Editing an antibody Fv against Arabidopsis monothiol glutaredoxin-S6

The target was monothiol glutaredoxin-S6 from Arabidopsis thaliana: MESVRSLVEDKPVVIFSKSSCCMSHSIQTLISGFGAKMTVYELDQFSNGQEIEKALVQMGCKPSVPAVFIGQQFIGGANQVMTLQVKNQLAAMLRRAGAIWV

The starting Fv, with its heavy (H:) and light (L:) chains each numbered sequentially, was: VH: QVQLVESGGGVVRPGRSLRLSCAASGFTFSDYNMNWVRQAPGKGLEWVAYINSKVGLIYYRDSVKGRFTISRDDSKNTLYLQMNSLRTEDTAVYYCARQGYRKEENGILFTGMDVWGLGTTVTVSS VL: DIVMTQSPLSLSVTPGEPASISCRSSQSAVNPNGNNYLDWYLQKPGHSPQLLIYLGSNRASGVPDRFSGSGSGTEYTLKISRVEAEDVGVYYCMQRSPDSITFGQGTKLEIK

Computed backbone of the complex, before any changes:
Amino acid sequence: MESVRSLVEDKPVVIFSKSSCCMSHSIQTLISGFGAKMTVYELDQFSNGQEIEKALVQMGCKPSVPAVFIGQQFIGGANQVMTLQVKNQLAAMLRRAGAIWV
Amino acid sequence: QVQLVESGGGVVRPGRSLRLSCAASGFTFSDYNMNWVRQAPGKGLEWVAYINSKVGLIYYRDSVKGRFTISRDDSKNTLYLQMNSLRTEDTAVYYCARQGYRKEENGILFTGMDVWGLGTTVTVSS
Amino acid sequence: DIVMTQSPLSLSVTPGEPASISCRSSQSAVNPNGNNYLDWYLQKPGHSPQLLIYLGSNRASGVPDRFSGSGSGTEYTLKISRVEAEDVGVYYCMQRSPDSITFGQGTKLEIK
């Protein structure tokens, strides 16, 4: 919990991922289409990556990655992000977070 | 060869409308963000409008918001600018410009306007 | 609105000599990840603008290495190490922060 909060602090978009996660790549491609830059943490390359993963699962992210934060707010995984996109709500969220640069 | 060709300029009275077109060739139009930029006679460059290729973001300069509408038709490789309620201060050469990009490890980085048309002239006068 | 101020507005350079053009923005053009959202364009007489430098310091394709961009925050510089006759024209800086795309007023470069 504290590690997750510190990693997302002062960053407009944070994605927790693993190097082998194909779904995380799809979400990164979508968000980058807005001109949004994101911070991606590859948990399989962190010494405390398993602790962070457990915290994400406790927050309700299933599967544990990708886990997406916008404006320090936990959005969820790939399904939640795609739902926001289908509803045309993702752009507004990214703009409120100061994430869109064109 | 990569090319942008503007058309639809002309001489009109204040309050009238014009529609500019920009025909794209030599590249995959649907992959690129697009801009309109104008230049009044003897003056500098002024950005007018922007449209994103993938996610539908549109921005306008404040002085044209509510009067001008940018749009694109990817099936025709064409960018449009609908200009309503034209004013004398809208007199300019209007350029169509493509925004380039680079693929990076964790996203796409948009670059500057790397392809420009030759422009089409709009004159608004009594 | 973000105001871009170029200096000088005009300069006259002996061929082979260096030139330097400054651009100041009224707000920082640096995004949260440290990228400088400032580009440079050249408009040669009778031509459309062409991209020289993007994101502060990156040369566009086909631009000679005598052109370089530098700076951060609110102050940016375009340098030409050795001016050639083909470099004449008007140089524009442009910032592209969220919702705001603004050109400087231009700098006319002439050959002495």

All structures and binding outcomes described here were computed rather than measured.

The first candidate carried L:Asn31Val in CDR-L1. The starting Fv could not be placed reliably on the target, so none of its residues had assignable contacts. In this variant, predicted recognition of the target was poorer. Its placement was also uncertain, leaving no structural explanation for the cost of exchanging an amide for a branched hydrocarbon.

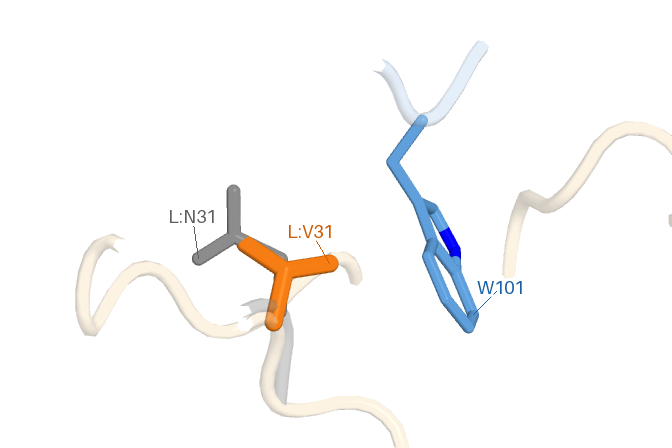
L:Asn31Val near target Trp101, with the old binder overlaid on the new pose, the old side chain gray, the new one orange and the target blue. The close-ups each come from a single predicted structure, whose polar contacts are dashed; the text goes by what most predictions agree on, which may be fewer bonds.

The next candidate combined H:Arg102Lys/L:Pro32Gly, in CDR-H3 and CDR-L1. Following these edits, the Fv was expected to bind less tightly than the parent sequence. One edit kept the charge but removed a guanidinium group, and the other loosened the backbone. No dependable pose emerged to distinguish their effects.

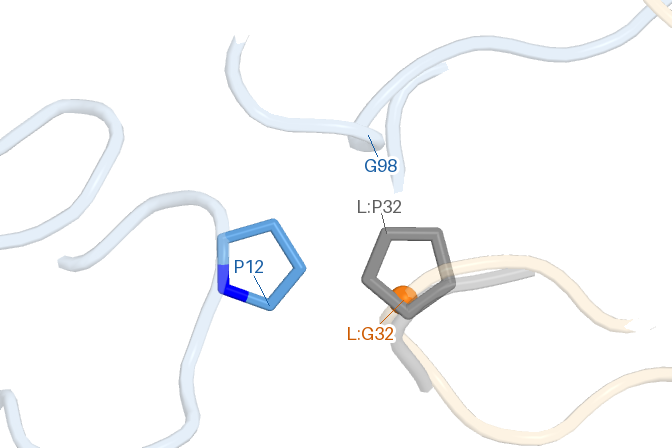
L:Pro32Gly near target Pro12 and Gly98, with the old binder overlaid on the new pose.

H:Lys54Ile replaced a flexible, charged CDR-H2 side chain with a branched hydrophobic one. It left the Fv a weaker predicted binder. The complex remained poorly defined, and the reason was unclear.

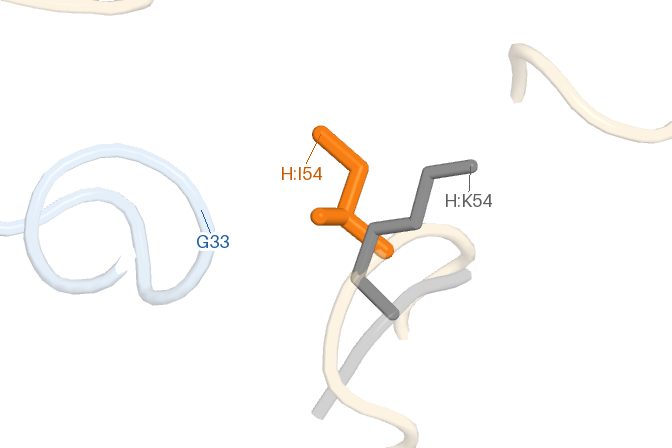
H:Lys54Ile beside target Gly33.

L:Pro32Gly was then tried alone. I'd call it neutral for predicted binding. There was still no reliable pose, but tolerance of this glycine suggested that H:Arg102Lys, alone or in combination, had caused the earlier loss.

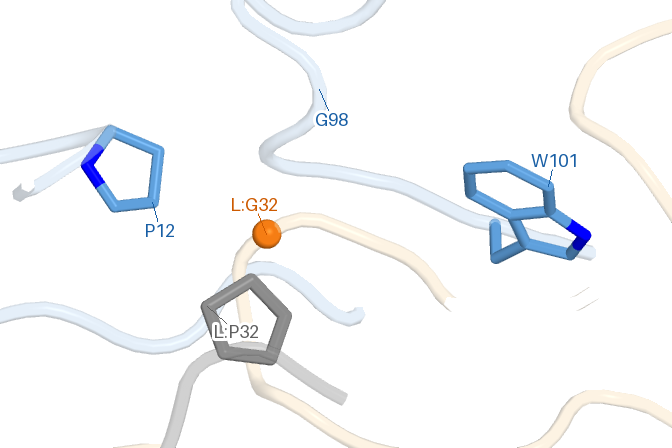
L:Pro32Gly with target Pro12, Gly98 and Trp101.

H:Val55Pro put a backbone-constraining ring into CDR-H2. Modelled recognition of the target was intact, though no better, and the parent sequence stayed. This candidate could be placed, with the proline just grazing target Phe34, Gln85, Asn88 and Ala91, perhaps too lightly to add anything.

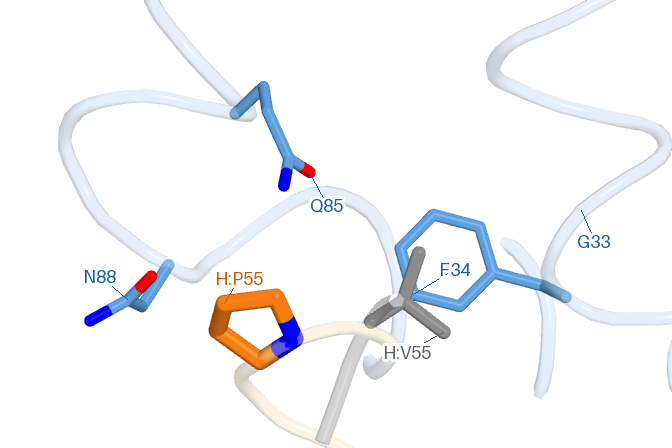
H:Val55Pro with target Gly33, Phe34, Gln85 and Asn88.

H:Val55Ser tried a small polar residue at the same position. With it, the Fv was predicted to bind about as tightly as the parent sequence. Its pose was unresolved, but the similar results for valine, proline and serine suggested that little depended on this side chain at that stage.

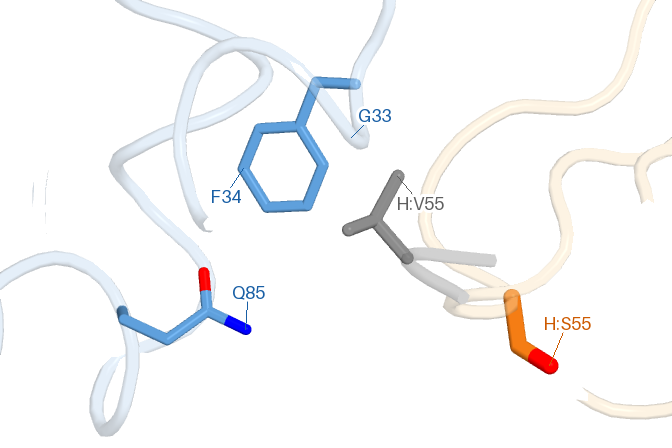
H:Val55Ser with target Gly33, Phe34 and Gln85.

H:Tyr50Leu exchanged an aromatic CDR-H2 residue for an aliphatic one. It left an about equally good binder in the prediction and was not kept. The leucine rested against target Val102, a reasonable hydrophobic pairing with no evident advantage over tyrosine.

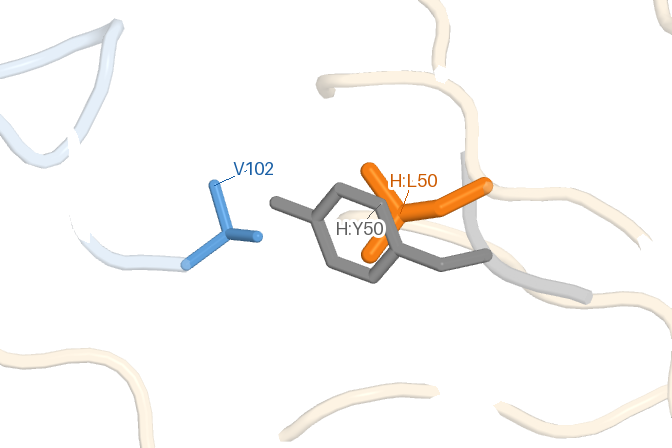
H:Tyr50Leu beside target Val102.

H:Gly107Tyr/L:Tyr37Phe, again made on the starting Fv, added a ring to CDR-H3 and removed a hydroxyl from CDR-L1. I'd call the pair a winner for predicted binding, and it became the parent sequence. In the now interpretable complex, H:Tyr107 lay against target Lys37, while L:Phe37 met target Trp101 and Val102. An aromatic ring can cover a lysine's methylenes, and phenylalanine suits a nonpolar patch where a hydroxyl might be costly to bury. Either edit could have supplied the gain.

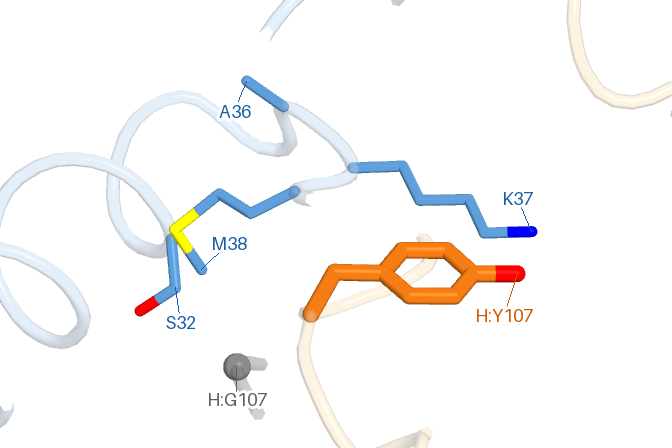
H:Gly107Tyr with target Ser32, Ala36, Lys37 and Met38.

H:Asn52His/L:Phe37Tyr changed a CDR-H2 asparagine that hydrogen-bonded to the backbone of target Gly33, and restored the hydroxyl beside target Trp101 and Val102. Predicted recognition was far poorer, and the Fv could no longer be placed reliably. Histidine may have failed to reproduce the amide's hydrogen bond, or the hydroxyl may have disturbed the nonpolar packing, but the two were not separated.

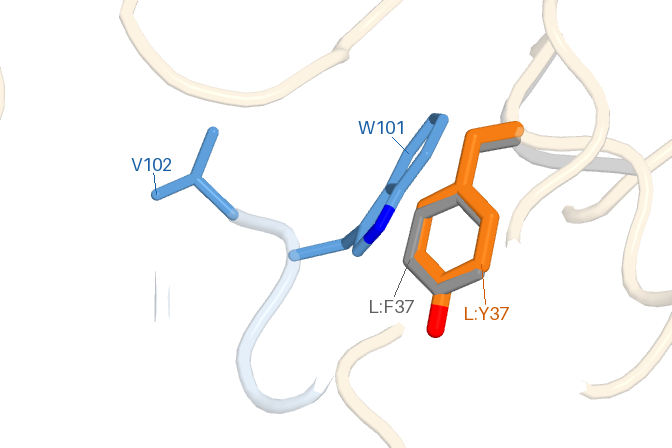
L:Phe37Tyr near target Trp101 and Val102, with the old binder overlaid on the new pose.

H:Asn106Ile/H:Phe110Tyr altered CDR-H3, where the asparagine brushed target Met38 and the phenylalanine lay against target Phe34, Gly35 and Val102. Following these edits, the Fv was expected to bind less tightly. The pair made one position hydrophobic and the other more polar, and without a trustworthy pose I could not blame either.

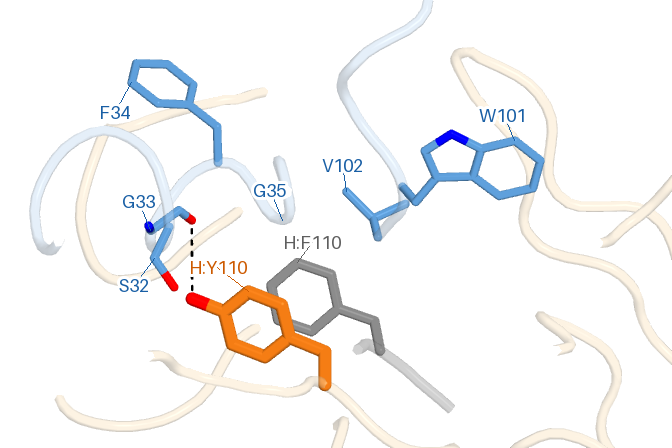
H:Phe110Tyr with target Gly33, Phe34, Gly35 and Val102.

L:Asn33Trp enlarged a CDR-L1 residue that touched target Lys37. It left the Fv a stronger predicted binder and was carried forward. The tryptophan kept that contact and also reached target Ala99. Its greater reach probably helped, letting one side chain span two segments of the target that are distant in sequence.

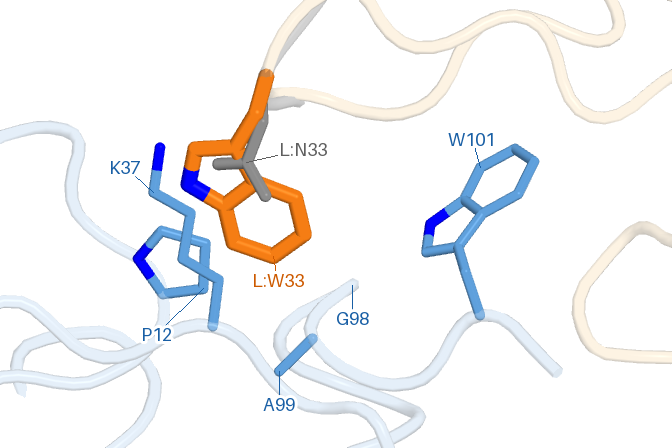
L:Asn33Trp with target Pro12, Lys37, Ala99 and Trp101.

H:Asn106Gly/L:Trp33Asn removed a side chain that skimmed target Ser32 and Met38, and withdrew the indole from target Lys37 and Ala99. I'd call this a loser for predicted binding. L:Asn33 retained only target Lys37, H:Gly106 made glancing contacts, and L:Phe37 lost target Val102. New packing by H:Leu57, H:Tyr59 and H:Tyr107 evidently did not compensate. Undoing the previous gain was the simplest explanation, although the glycine may have contributed.

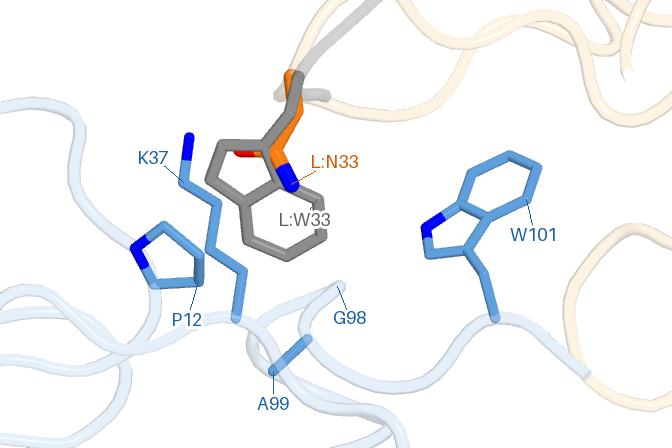
L:Trp33Asn with target Pro12, Lys37, Ala99 and Trp101.

H:Tyr107Gly/L:Asn31Asp took the ring off target Lys37 and put a charge on a residue touching target Trp101. Computed recognition was essentially unchanged, and the parent sequence stayed. L:Asp31 still met target Trp101, though L:Phe37 lost target Val102. Meanwhile H:Glu104 formed a salt bridge with target Lys37, and H:Asn106 packed against that lysine and made a backbone-to-backbone hydrogen bond with target Met38. These contacts may have substituted for the tyrosine, suggesting that CDR-H3 had more than one way to hold this lysine.

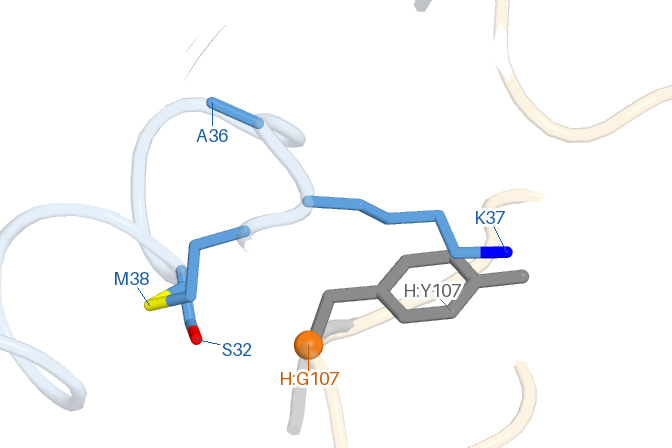
H:Tyr107Gly with target Ser32, Ala36, Lys37 and Met38.

L:Trp33Gln replaced the indole on target Lys37 and Ala99 with a flexible amide. The resulting Fv was predicted to bind about as tightly as the parent sequence, which kept its tryptophan. Glutamine packed only against target Lys37, while H:Tyr59, H:Asn106 and H:Tyr107 gained target Arg95, Met38 and Ala36, respectively. Neither aromaticity nor the contact with target Ala99 therefore seemed essential. Being longer than asparagine may have sufficed, or the adjustments elsewhere made up the difference.

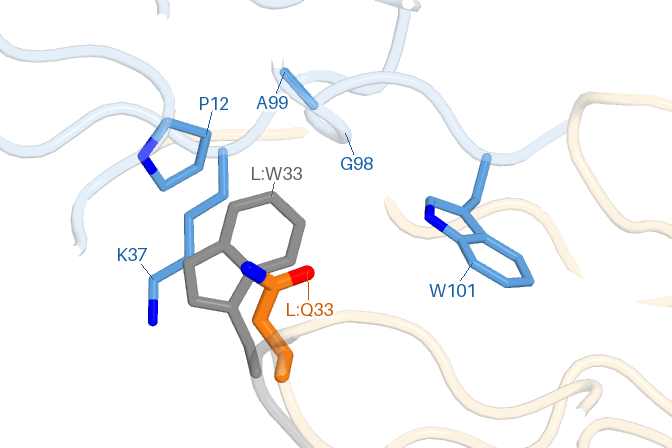
L:Trp33Gln with target Pro12, Lys37, Ala99 and Trp101.

H:Phe110Tyr, now alone, added a hydroxyl to the ring that sat against target Gly35 and Val102. It made the Fv a stronger binder in the model and entered the parent sequence. Tyrosine kept both contacts, packed against target Gly33 and hydrogen-bonded to its backbone. Glycine leaves its main chain accessible, so the hydroxyl plausibly found a partner without sacrificing packing. This cast suspicion on H:Asn106Ile in the earlier pair, although that candidate also lacked L:Trp33.

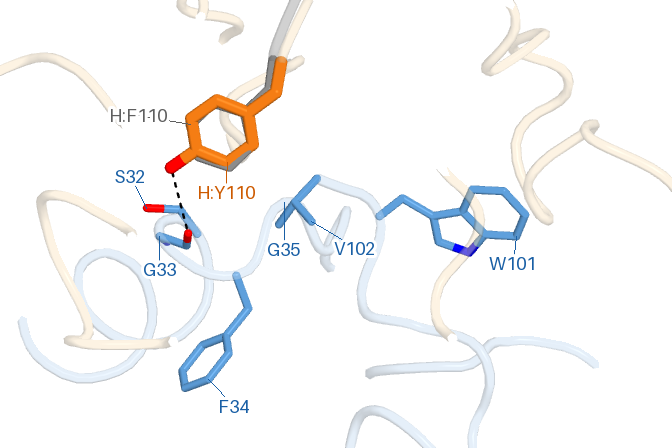
H:Phe110Tyr with target Gly33, Phe34, Gly35 and Val102.

H:Tyr59Ile/L:Asn31Lys changed residues resting on target Val102 and Trp101, respectively. I'd call the pair a loser for predicted binding, by a wide margin. H:Ile59 still reached target Val102, and L:Lys31 packed against target Ile100 and Trp101 and hydrogen-bonded to the backbone of target Gly35. Other contacts appeared too, but H:Ile108 lost target Ser32, and H:Tyr110 lost its packing with target Gly33 and Val102. The new interactions may have come at the price of unseating CDR-H3, with neither edit singled out.

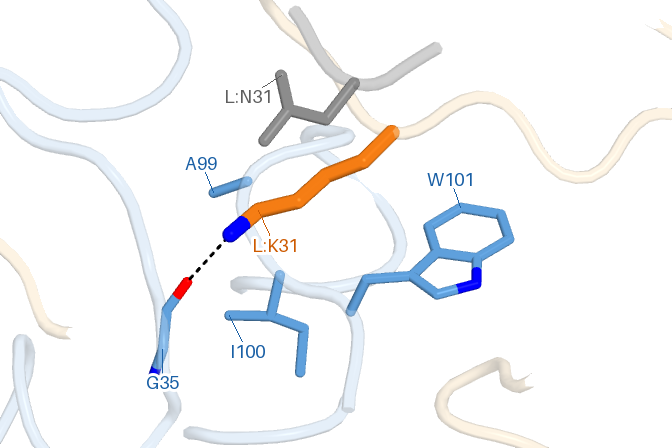
L:Asn31Lys with target Gly35, Ala99, Ile100 and Trp101.

L:Asn31Val returned on the current parent sequence, where the asparagine lay against target Trp101. In this variant, predicted recognition was probably poorer. Valine kept that contact and some packing appeared elsewhere, but H:Ile108 and H:Tyr110 lost the same contacts as in the lysine candidate. Since aspartate had been tolerated within a pair, I inferred that a short polar side chain best suited this position.

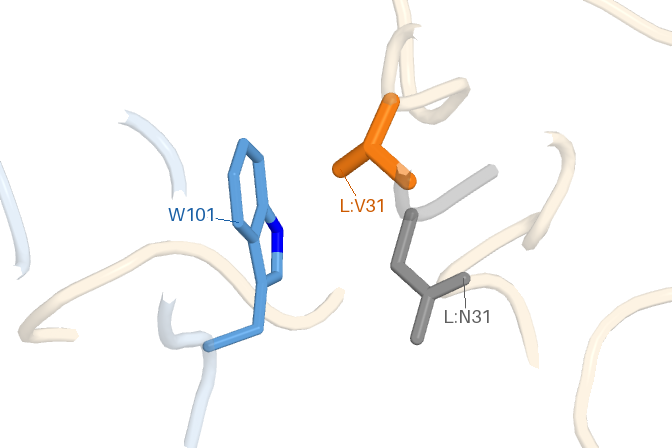
L:Asn31Val beside target Trp101.

H:Lys54Leu/L:Asp99Gln replaced a lysine that grazed target Gly33 and a CDR-L3 aspartate that formed a salt bridge with target Arg95. Following these edits, the Fv was expected to bind about as tightly as the parent sequence, and neither was kept. Leucine settled against target Gly33, while glutamine touched target Arg95 without the charge pairing. The effects may have cancelled, or both may have been small.

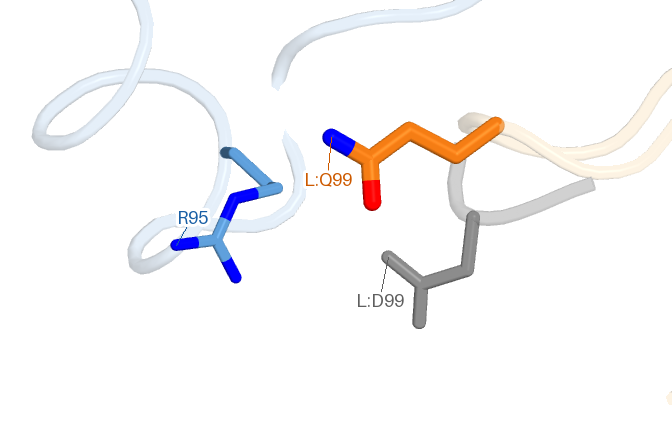
L:Asp99Gln beside target Arg95.

The best design overall carried H:Gly107Tyr/H:Phe110Tyr/L:Asn33Trp/L:Tyr37Phe. It was predicted to bind far better than the starting Fv, with moderate confidence in the modelled interface. Its sequence was: VH: QVQLVESGGGVVRPGRSLRLSCAASGFTFSDYNMNWVRQAPGKGLEWVAYINSKVGLIYYRDSVKGRFTISRDDSKNTLYLQMNSLRTEDTAVYYCARQGYRKEENYILYTGMDVWGLGTTVTVSS VL: DIVMTQSPLSLSVTPGEPASISCRSSQSAVNPWGNNFLDWYLQKPGHSPQLLIYLGSNRASGVPDRFSGSGSGTEYTLKISRVEAEDVGVYYCMQRSPDSITFGQGTKLEIK

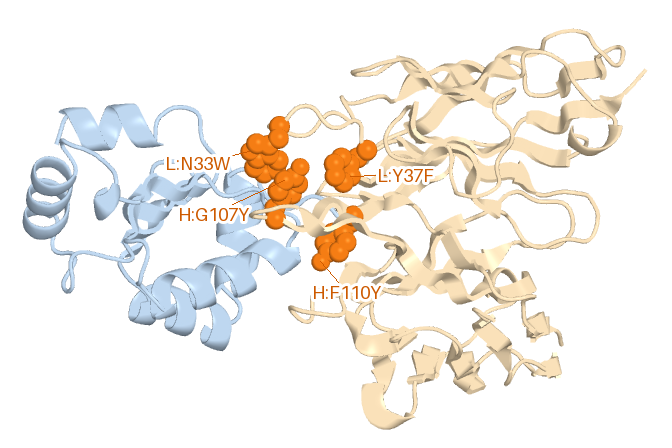
The whole final complex, with the target pale blue, the binder pale orange and the side chains that differ from the start as orange spheres.

Taken together, the predictions favored a binder that covered target Trp101 and Val102 with rings while hydrogen-bonding to the backbone between target Gly33 and Met38. In the final model, L:Asn31, L:Pro32, L:Phe37, L:Ser97 and L:Pro98 surrounded target Trp101, and H:Tyr50, H:Tyr59, H:Tyr110 and L:Arg96 met target Val102. H:Asn52 and H:Tyr110 bonded to the backbone of target Gly33, and H:Asn106 to that of target Met38. H:Val55 and H:Leu57 covered target Phe34, and L:Asp99 paired with target Arg95.

The clearest predicted preferences were for tyrosine at H:110, offering both a ring and a hydroxyl, and for a longer side chain than asparagine at L:33, either tryptophan or glutamine, against target Lys37. Support for phenylalanine at L:37 and asparagine at H:52 and H:106 came only from paired edits, and H:Tyr107 appeared replaceable. The predictions also favored keeping L:31 short and polar, avoiding valine and possibly lysine, and disfavored edits that gained contacts elsewhere while loosening the packing of H:Ile108 and H:Tyr110.